# Fitting a nanobody to TsaE

An exposed protein surface poses a mixed chemical problem. Its oily side chains favor burial, while the charged groups beside them give up water only at a cost, and a binder must accommodate both. Here the surface is formed by a helix and nearby strands and loops of TsaE, a tRNA threonylcarbamoyladenosine biosynthesis protein from Bacteroidota.

Target sequence: MKKVFSRVSLNDMTMVADFLATLAEKRAVFAFYGPMGSGKTTLIGKMIRIMLQQELDVTSPTFALINVYEAAKPVYHFDCYRIEKPEEALNAGIEEMLYSNAVCLIEWPEKIEALLPKNLITITLSSSDDESFRHIEINIPDHD

Starting nanobody: EVQLVESGGGLVQAGGSLRLSCVASGITLSKSITAWYRQPPGNERDWVATIFKEYTLYADSVKGRFTVSRDNAKNTLYLQMNSLEPEDTATYYCWDEYAEIWGQGTLVTVSS

The predicted pose of the binder on its target:
């Protein structure tokens, strides 16, 4: 089921992050699509701060591939931008993490498409007519 | 067993108002994510509004005209629909994200 939020302001981004963090109580894998600078890491960072109930700096783990956070259950933040072959993701243990009891927040999920579970939540960010706003589409599959 | 039961649909003139109700049993709405969807005749279900915690979210087509609310004591979700247009004609459904269950729906017809 698809939810579309046109003209998402900065304040609305916090509300969207809270919505996604609330879903993470029951859902595990969240795939964030969108071009560089679309706000993926900002939204993920807000989610992580909510889930951990901490004020911390969240940056994309582009070089490290994965950042790990310890909430009520583990939270994995993946940045697949530099993955060129699926073997790199397998060697890093990403497939095991995707099927664990952890929350997985994935940037550049198209780089590991073959490893993604079928019932993941997808979030697509794009520019709105006003550069201060974002268009956000959230697809939540009917079955987990 | 989880149930959602919608009511309050009917025939209304364009520009009019209507309030829909969704009574929940088997779940506590204040601890869930609950939404209104609508299905126009011969079309797919479209998202209308969502409520969770203190937040309300609206589709662009209804923003400013519709208000979703929740009465926790009655475990009931409401949709106040104002300034109704013929394009609002649809069967309106209540949906719960946690239970993944639909209500039976209530028909709203807006005449021109």
């Amino acid at each position: 089921m698809k939810k579309v939020f046109s003209r998402v302001s900065l304040n609305d981004m916090t509300m969207v992050a809270d919505f996604l963090a609330t879903l993470a109580e029951k859902r595990a894998v969240f795939a964030f699509y969108g071009p560089m600078g679309s706000g993926k890491t900002t939204l993920i960072g807000k989610m992580i701060r909510i889930m951990l109930q901490q004020e911390l700096d969240v940056t994309s783990p582009t070089f490290a591939l994965i950042n790990v956070y310890e909430a009520a259950k583990p939270v994995y933040h993946f940045d697949c931008y530099r993955i060129e072959k699926p073997e790199e993701a397998l060697n890093a243990g990403i497939e095991e993490m995707l099927y664990s009891n952890a929350v997985c927040l994935i940037e550049w999920p198209e780089k590991i498409e073959a490893l993604l579970p079928k019932n993941l939540i997808t979030i697509t960010l794009s520019s709105s007519d006003d550069e201060s706003f974002r268009h956000i589409e959230i697809n939540i599959p009917d079955h987990d | 067993e989880v149930q959602l039961v919608e009511s309050g649909g009917g025939l209304v003139q364009a520009g009019g108002s209507l309030r829909l109700s969704c009574v929940a049993s088997g779940i506590t709405l204040s601890k869930s994510i609950t939404a209104w969807y609508r299905q126009p005749p011969g079309n797919e279900r479209d998202w209308v509004a969502t409520i969770f915690k203190e937040y309300t979210l609206y589709a662009d087509s209804v923003k400013g005209r519709f208000t979703v609310s929740r009465d926790n004591a009655k475990n009931t979700l409401y949709l106040q629909m104002n300034s109704l247009e013929p394009e609002d004609t649809a069967t309106y459904y209540c949906w719960d994200e946690y239970a993944e269950i639909w209500g039976q729906g209530t028909l709203v017809t807006v005449s021109s």

All structures and binding outcomes here are computed rather than measured. Numbering is sequential along each chain, with no antibody scheme. Each candidate is compared with the parent sequence, the best design so far. Mutations are always in the nanobody, whose binding loops are CDR1, CDR2 and CDR3. The starting design has no reliable placement on TsaE, so its contacts are unknown.

## Arginine in place of Tyr98, aspartate in place of Glu100

Problem: Is the binder improved by adding a positive charge and shortening an acid in CDR3?

Solution: It appears not; predicted binding worsens. With no dependable pose and two mutations, neither can be singled out.

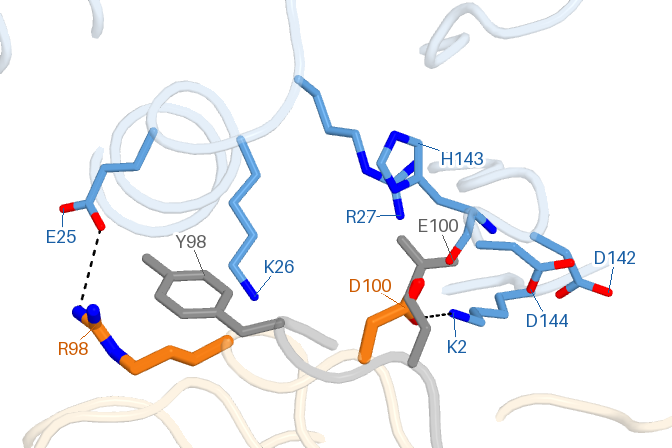
Arginine in place of Tyr98 and aspartate in place of Glu100 near target Glu25, Lys26 and Arg27, with old side chains gray, new ones orange and target residues blue. Only one of the repeated predictions is pictured each time, with dashes for its possible hydrogen bonds; the discussion ignores those that don't recur across predictions.

## Leucine in place of Phe52

Problem: Is trading this CDR2 ring for a smaller, branched hydrocarbon likely to harm binding?

Solution: Yes, it is predicted to be harmful. The placement remains too uncertain to say why.

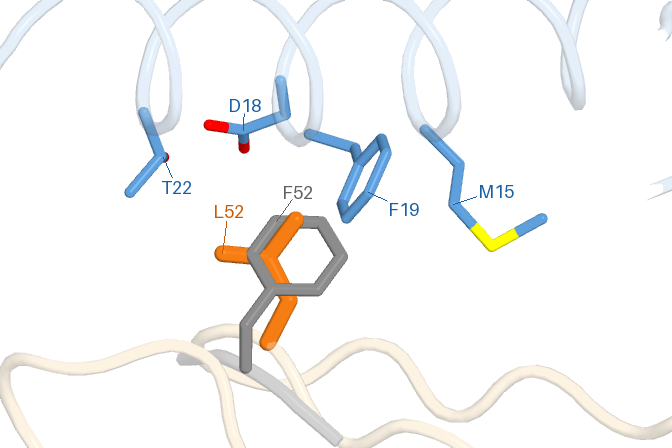
Leucine in place of Phe52, with target Asp18, Phe19 and Thr22.

## Phenylalanine in place of Tyr55

Problem: This mutation removes a hydroxyl from CDR2. Is binding tighter, looser or the same?

Solution: Looser, by prediction, with no trustworthy contacts to interpret.

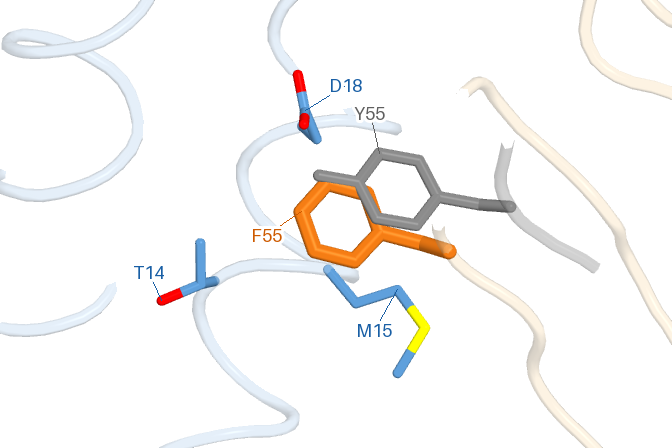
Phenylalanine in place of Tyr55, with target Thr14, Met15 and Asp18.

## Lysine in place of Thr50

Problem: Does replacing this small polar CDR2 residue with a long cation disrupt association?

Solution: Yes, modelled association suffers, and the complex stays unresolved.

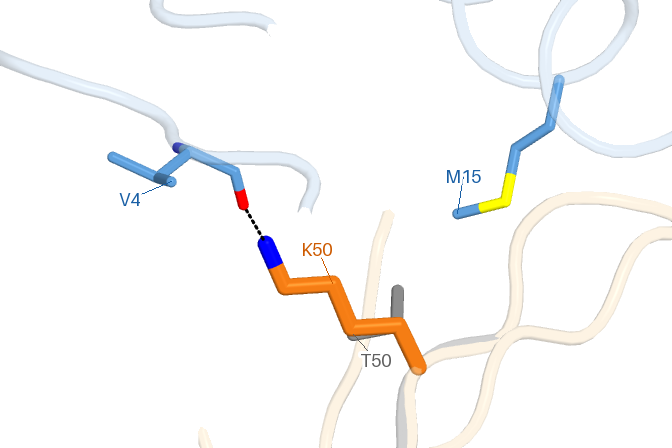
Lysine in place of Thr50, with target Val4 and Met15 and the parent overlaid on the candidate's pose.

## Arginine in place of Phe52

Problem: Might a positive charge instead of this CDR2 ring make a weaker binder?

Solution: Yes, a weaker binder is predicted, again without a credible pose.

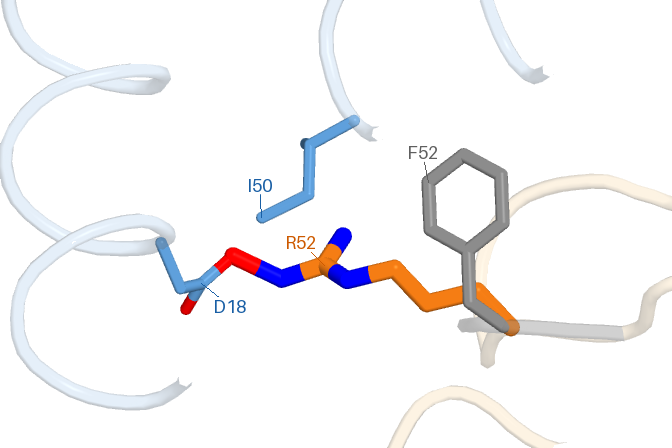
Arginine in place of Phe52, with target Asp18 and Ile50 and the parent overlaid on the candidate's pose.

## Lysine in place of Tyr55

Problem: Is the binder improved by exchanging this CDR2 aromatic for a flexible amine?

Solution: It appears not; computed binding worsens, for no clear structural reason. The starting design remains the parent sequence.

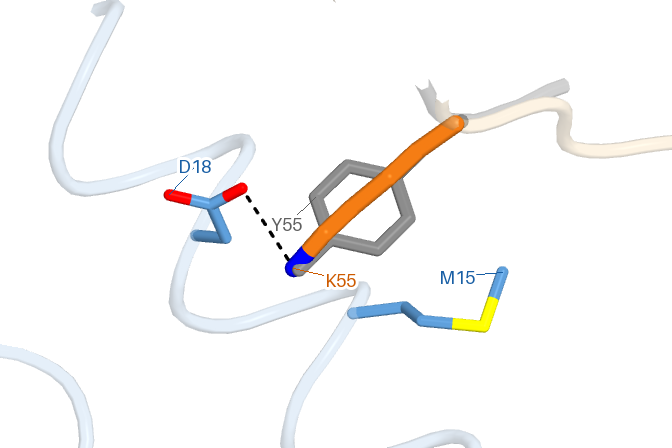
Lysine in place of Tyr55, with target Met15 and Asp18.

## Leucine in place of Glu100

Problem: Is turning this CDR3 acid into a hydrophobic residue likely to be harmful?

Solution: No, the predicted benefit is large, and the mutation is carried forward. The nanobody now has a credible pose, with Leu100 against target His143. That histidine lies between target Asp142 and Asp144, so removing a negative charge may relieve repulsion while adding nonpolar contact.

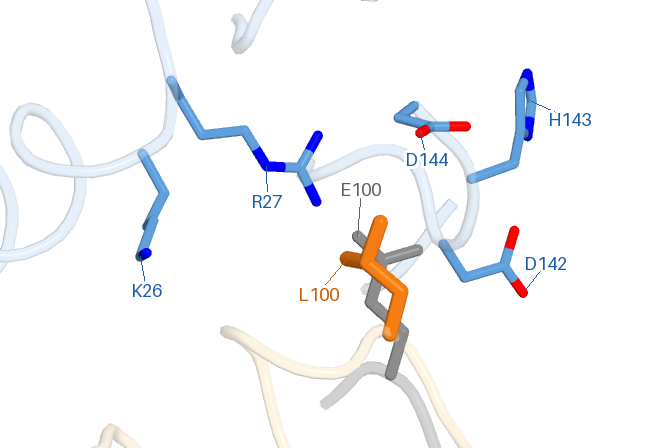
Leucine in place of Glu100, with target Arg27, Asp142, His143 and Asp144.

## Phenylalanine in place of Tyr98

Problem: In CDR3, Tyr98 hydrogen-bonds to target Glu25 and rests against Lys26. Without its hydroxyl, is binding tighter, looser or the same?

Solution: Tighter, in the prediction, and this candidate becomes the parent sequence. Phe98 lies against target Thr22 and Lys26. An exposed hydrogen bond competes with water, so giving it up may cost little while letting the ring settle onto the helix.

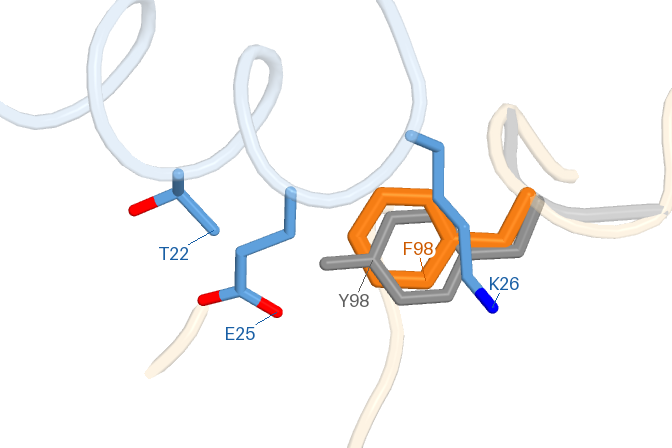
Phenylalanine in place of Tyr98, with target Thr22, Glu25 and Lys26.

## Threonine in place of Ile33, isoleucine in place of Leu57

Problem: Ile33 in CDR1 contacts target Phe19, Thr22 and Leu23, while Leu57 in CDR2 covers target Phe5, Met15 and Phe19. Does mutating both disrupt association?

Solution: Yes, predicted association is badly disrupted. Ile57 keeps the same partners, but Thr33 only grazes target Phe19 and Thr22 and loses Leu23. Poorer hydrophobic packing at position 33 is a plausible cause, though neither mutation is tested alone.

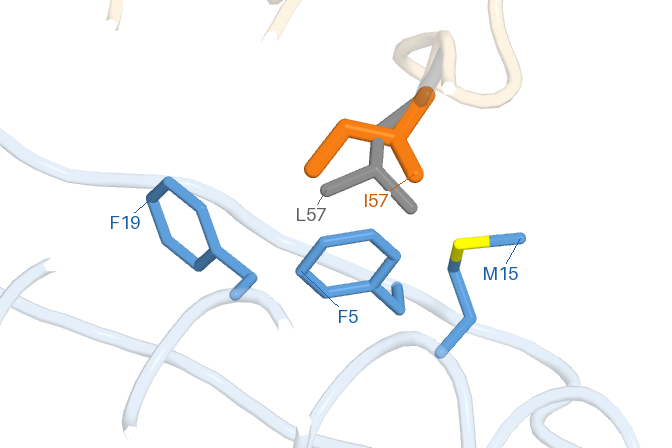
Isoleucine in place of Leu57, with target Phe5, Met15 and Phe19.

## Tyrosine in place of Phe52

Problem: Phe52 sits against Asp18, Phe19 and Thr22 of the target helix. Might an added hydroxyl weaken the binder?

Solution: Yes, it is expected to be weaker. Tyr52 keeps those neighbors and hydrogen-bonds to target Asp18 and the Phe19 backbone. However, binder Tyr55 loses contact with target Met15, and binder Glu97 with target Ile140. Accommodating the hydroxyl may shift the interface, costing more than the new bonds repay.

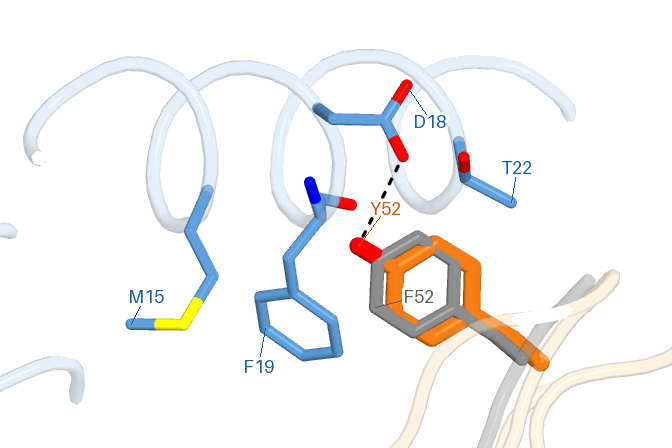
Tyrosine in place of Phe52, with target Asp18, Phe19 and Thr22.

## Phenylalanine in place of Tyr55, in the current parent

Problem: Tyr55 now leans on target Met15 and Asp18. Is this binder improved by removing its hydroxyl?

Solution: It appears not; predicted binding worsens sharply and the placement becomes unreliable. A polar tip may suit the neighborhood of target Asp18, although the contacts do not explain so large a loss.

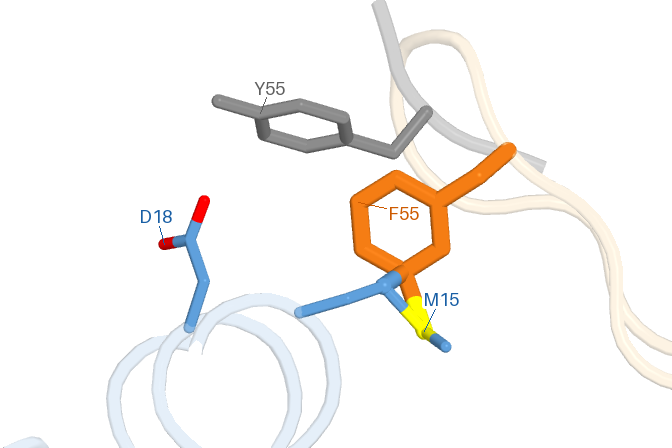
Phenylalanine in place of Tyr55, with target Met15 and Asp18.

## Asparagine in place of Lys53

Problem: Lys53 in CDR2 forms a salt bridge with target Asp18 and a hydrogen bond with Thr22. Is a shorter, neutral side chain likely to be harmful?

Solution: Yes, predicted binding declines. Asn53 keeps the bond to target Thr22 but loses the salt bridge, suggesting that the charge pairing matters.

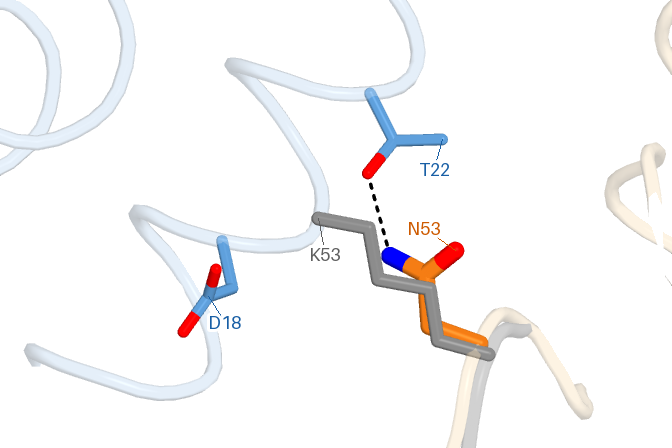
Asparagine in place of Lys53, with target Asp18 and Thr22.

## Arginine in place of Tyr55, isoleucine in place of Trp95

Problem: Tyr55 touches target Met15 and Asp18, and Trp95 in CDR3 touches target Met1 and Asp142. With both mutated, is binding tighter, looser or the same?

Solution: Much tighter, as modelled, and both mutations enter the parent sequence. Arg55 preserves the packing and adds a salt bridge to target Asp18, while Ile95 touches only target Met1. Elsewhere, binder Thr50 gains a hydrogen bond to target Lys3, binder Lys53 settles against target Thr22, and binder Glu97 trades target Ile140 for Met1.

Charge pairing and reduced bulk could both help, but their shares cannot be separated. Lysine at position 55 scores worse in the starting design, so positive charge alone may not suffice.

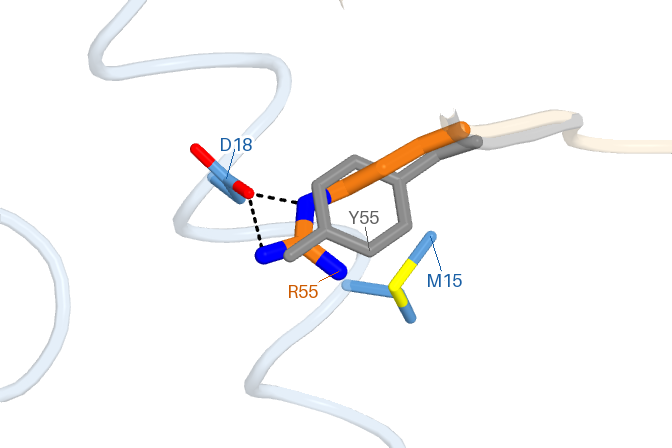
Arginine in place of Tyr55, with target Met15 and Asp18.

## Aspartate in place of Phe52

Problem: Phe52 still covers target Asp18, Phe19 and Thr22. Does a small acid here disrupt association?

Solution: Yes, computed association is severely disrupted, leaving no dependable pose. Aspartate probably sacrifices the ring's packing while repelling target Asp18.

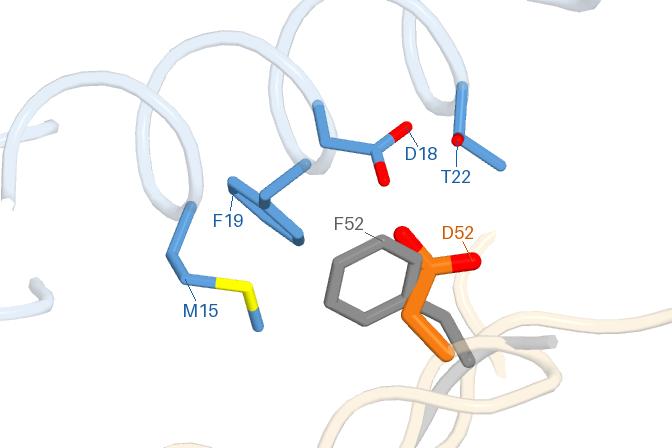
Aspartate in place of Phe52, overlaid on the parent's pose, with target Asp18, Phe19 and Thr22.

## Proline in place of Leu57

Problem: Leu57 reaches target Phe5, Met15 and Phe19. Might a compact, rigid proline make a weaker binder?

Solution: Not weaker, just about equivalent in the prediction, so the parent sequence keeps leucine. Pro57 touches only target Met15. Binder Thr50 also loses target Phe19, and binder Asp60 loses its hydrogen bond to the target's Ser6 backbone. The contacts do not explain why these losses are tolerated.

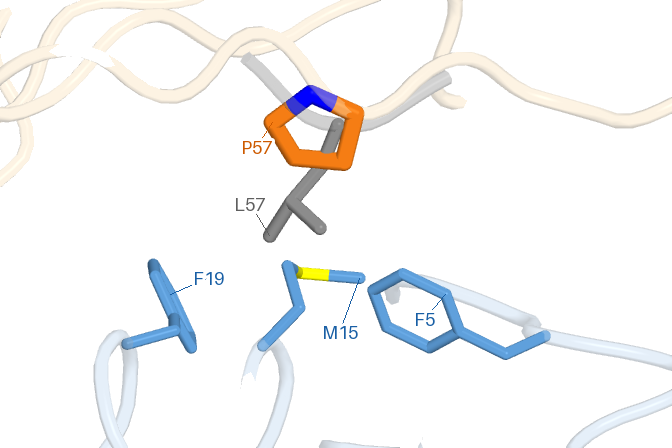
Proline in place of Leu57, with target Phe5, Met15 and Phe19.

## Arginine in place of Phe52, in the current parent

Problem: Is the binder improved by a positive charge where Phe52 meets target Asp18, Phe19 and Thr22?

Solution: It appears not; predicted binding is far worse, and the nanobody cannot be placed reliably. Both charges fare badly here, which suggests a need for nonpolar ring packing despite the nearby acid.

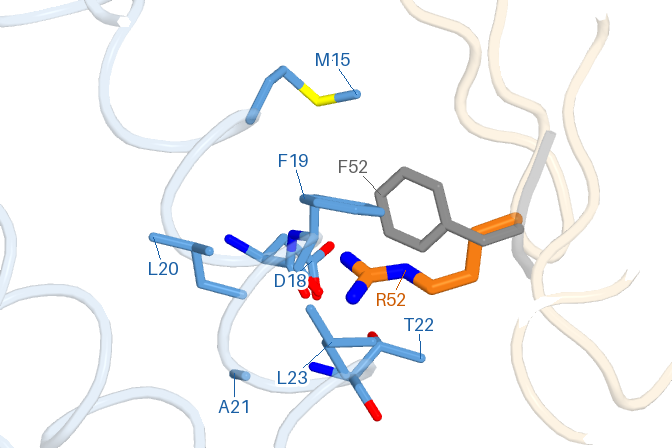
Arginine in place of Phe52, overlaid on the parent's pose, with target Asp18, Phe19 and Thr22.

## Tyrosine in place of Glu97

Problem: Glu97 in CDR3 rests against target Met1 and forms a salt bridge with Lys3. Is a neutral aromatic likely to be harmful?

Solution: Yes, it is predicted to be very harmful, and no convincing pose remains. The missing charge, the added bulk or both may be responsible.

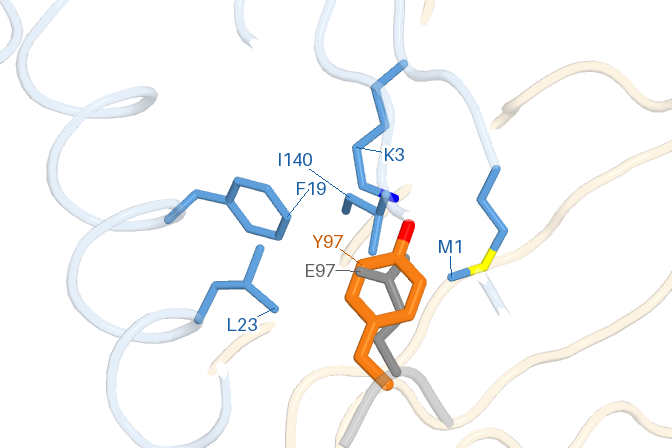
Tyrosine in place of Glu97, overlaid on the parent's pose, with target Met1, Lys3 and Ile140.

## Arginine in place of Phe98

Problem: Phe98 now lies across target Thr22, Leu23 and Lys26. With arginine, is binding tighter, looser or the same?

Solution: Looser, as computed. Arg98 forms a salt bridge with target Glu25, hydrogen-bonds to the Thr22 backbone and lies along Glu25 and Lys26, but loses the packing against Thr22 and Leu23. Tyrosine and arginine both engage target Glu25 and both trail phenylalanine, suggesting that nonpolar fit matters more here.

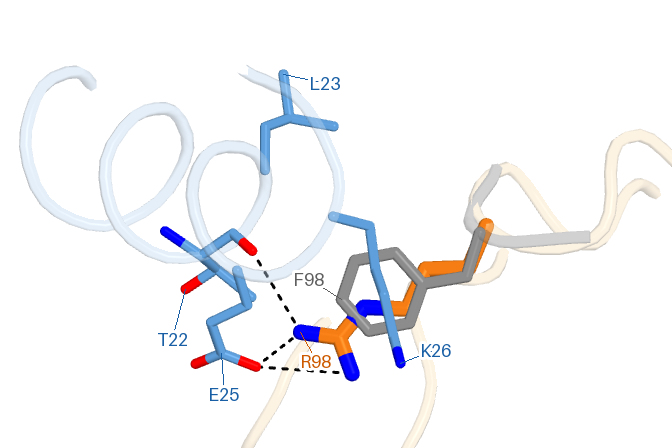
Arginine in place of Phe98, with target Thr22, Leu23, Glu25 and Lys26.

## The resulting design

The best design carries arginine in place of Tyr55, isoleucine in place of Trp95, phenylalanine in place of Tyr98 and leucine in place of Glu100. Its predicted binding is far better than the starting design's, and its interface is modelled with confidence.

Final sequence: EVQLVESGGGLVQAGGSLRLSCVASGITLSKSITAWYRQPPGNERDWVATIFKERTLYADSVKGRFTVSRDNAKNTLYLQMNSLEPEDTATYYCIDEFALIWGQGTLVTVSS

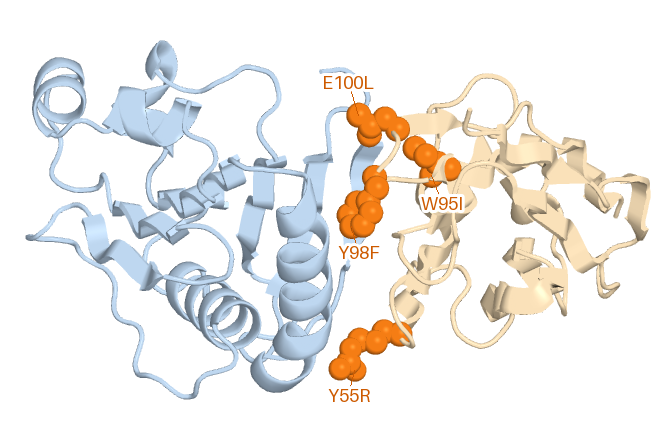
The final complex, with the target pale blue, the binder pale orange and side chains that differ from the start as orange spheres.

## What TsaE wants from a binder

The predictions favor nonpolar coverage of the target helix around Phe19, Thr22 and Leu23, supplied by binder Ile33, Phe52 and Phe98. Position 52 prefers phenylalanine to every alternative tried, whereas position 57 tolerates leucine or proline. Near the target's acidic tail, leucine is favored over glutamate at position 100, where it finally contacts target Arg27 and Asp142.

Around this core, the predictions favor complementary charges: binder Lys53 and Arg55 facing target Asp18, and binder Glu97 facing target Lys3. Arg55 is supported only together with Ile95. The nanobody's framework adds contacts that no mutation tests, with Tyr37, Trp47, Asp60 and Trp102 lining target Met1, Lys3, Phe5 and Ser6.

The predictions argue against a charge or hydroxyl at binder position 52, phenylalanine at 55, losing the salt bridges at 53 or 97, and possibly a small polar residue at 33. At positions 52 and 98, they favor a plain aromatic ring even over side chains that make extra polar bonds.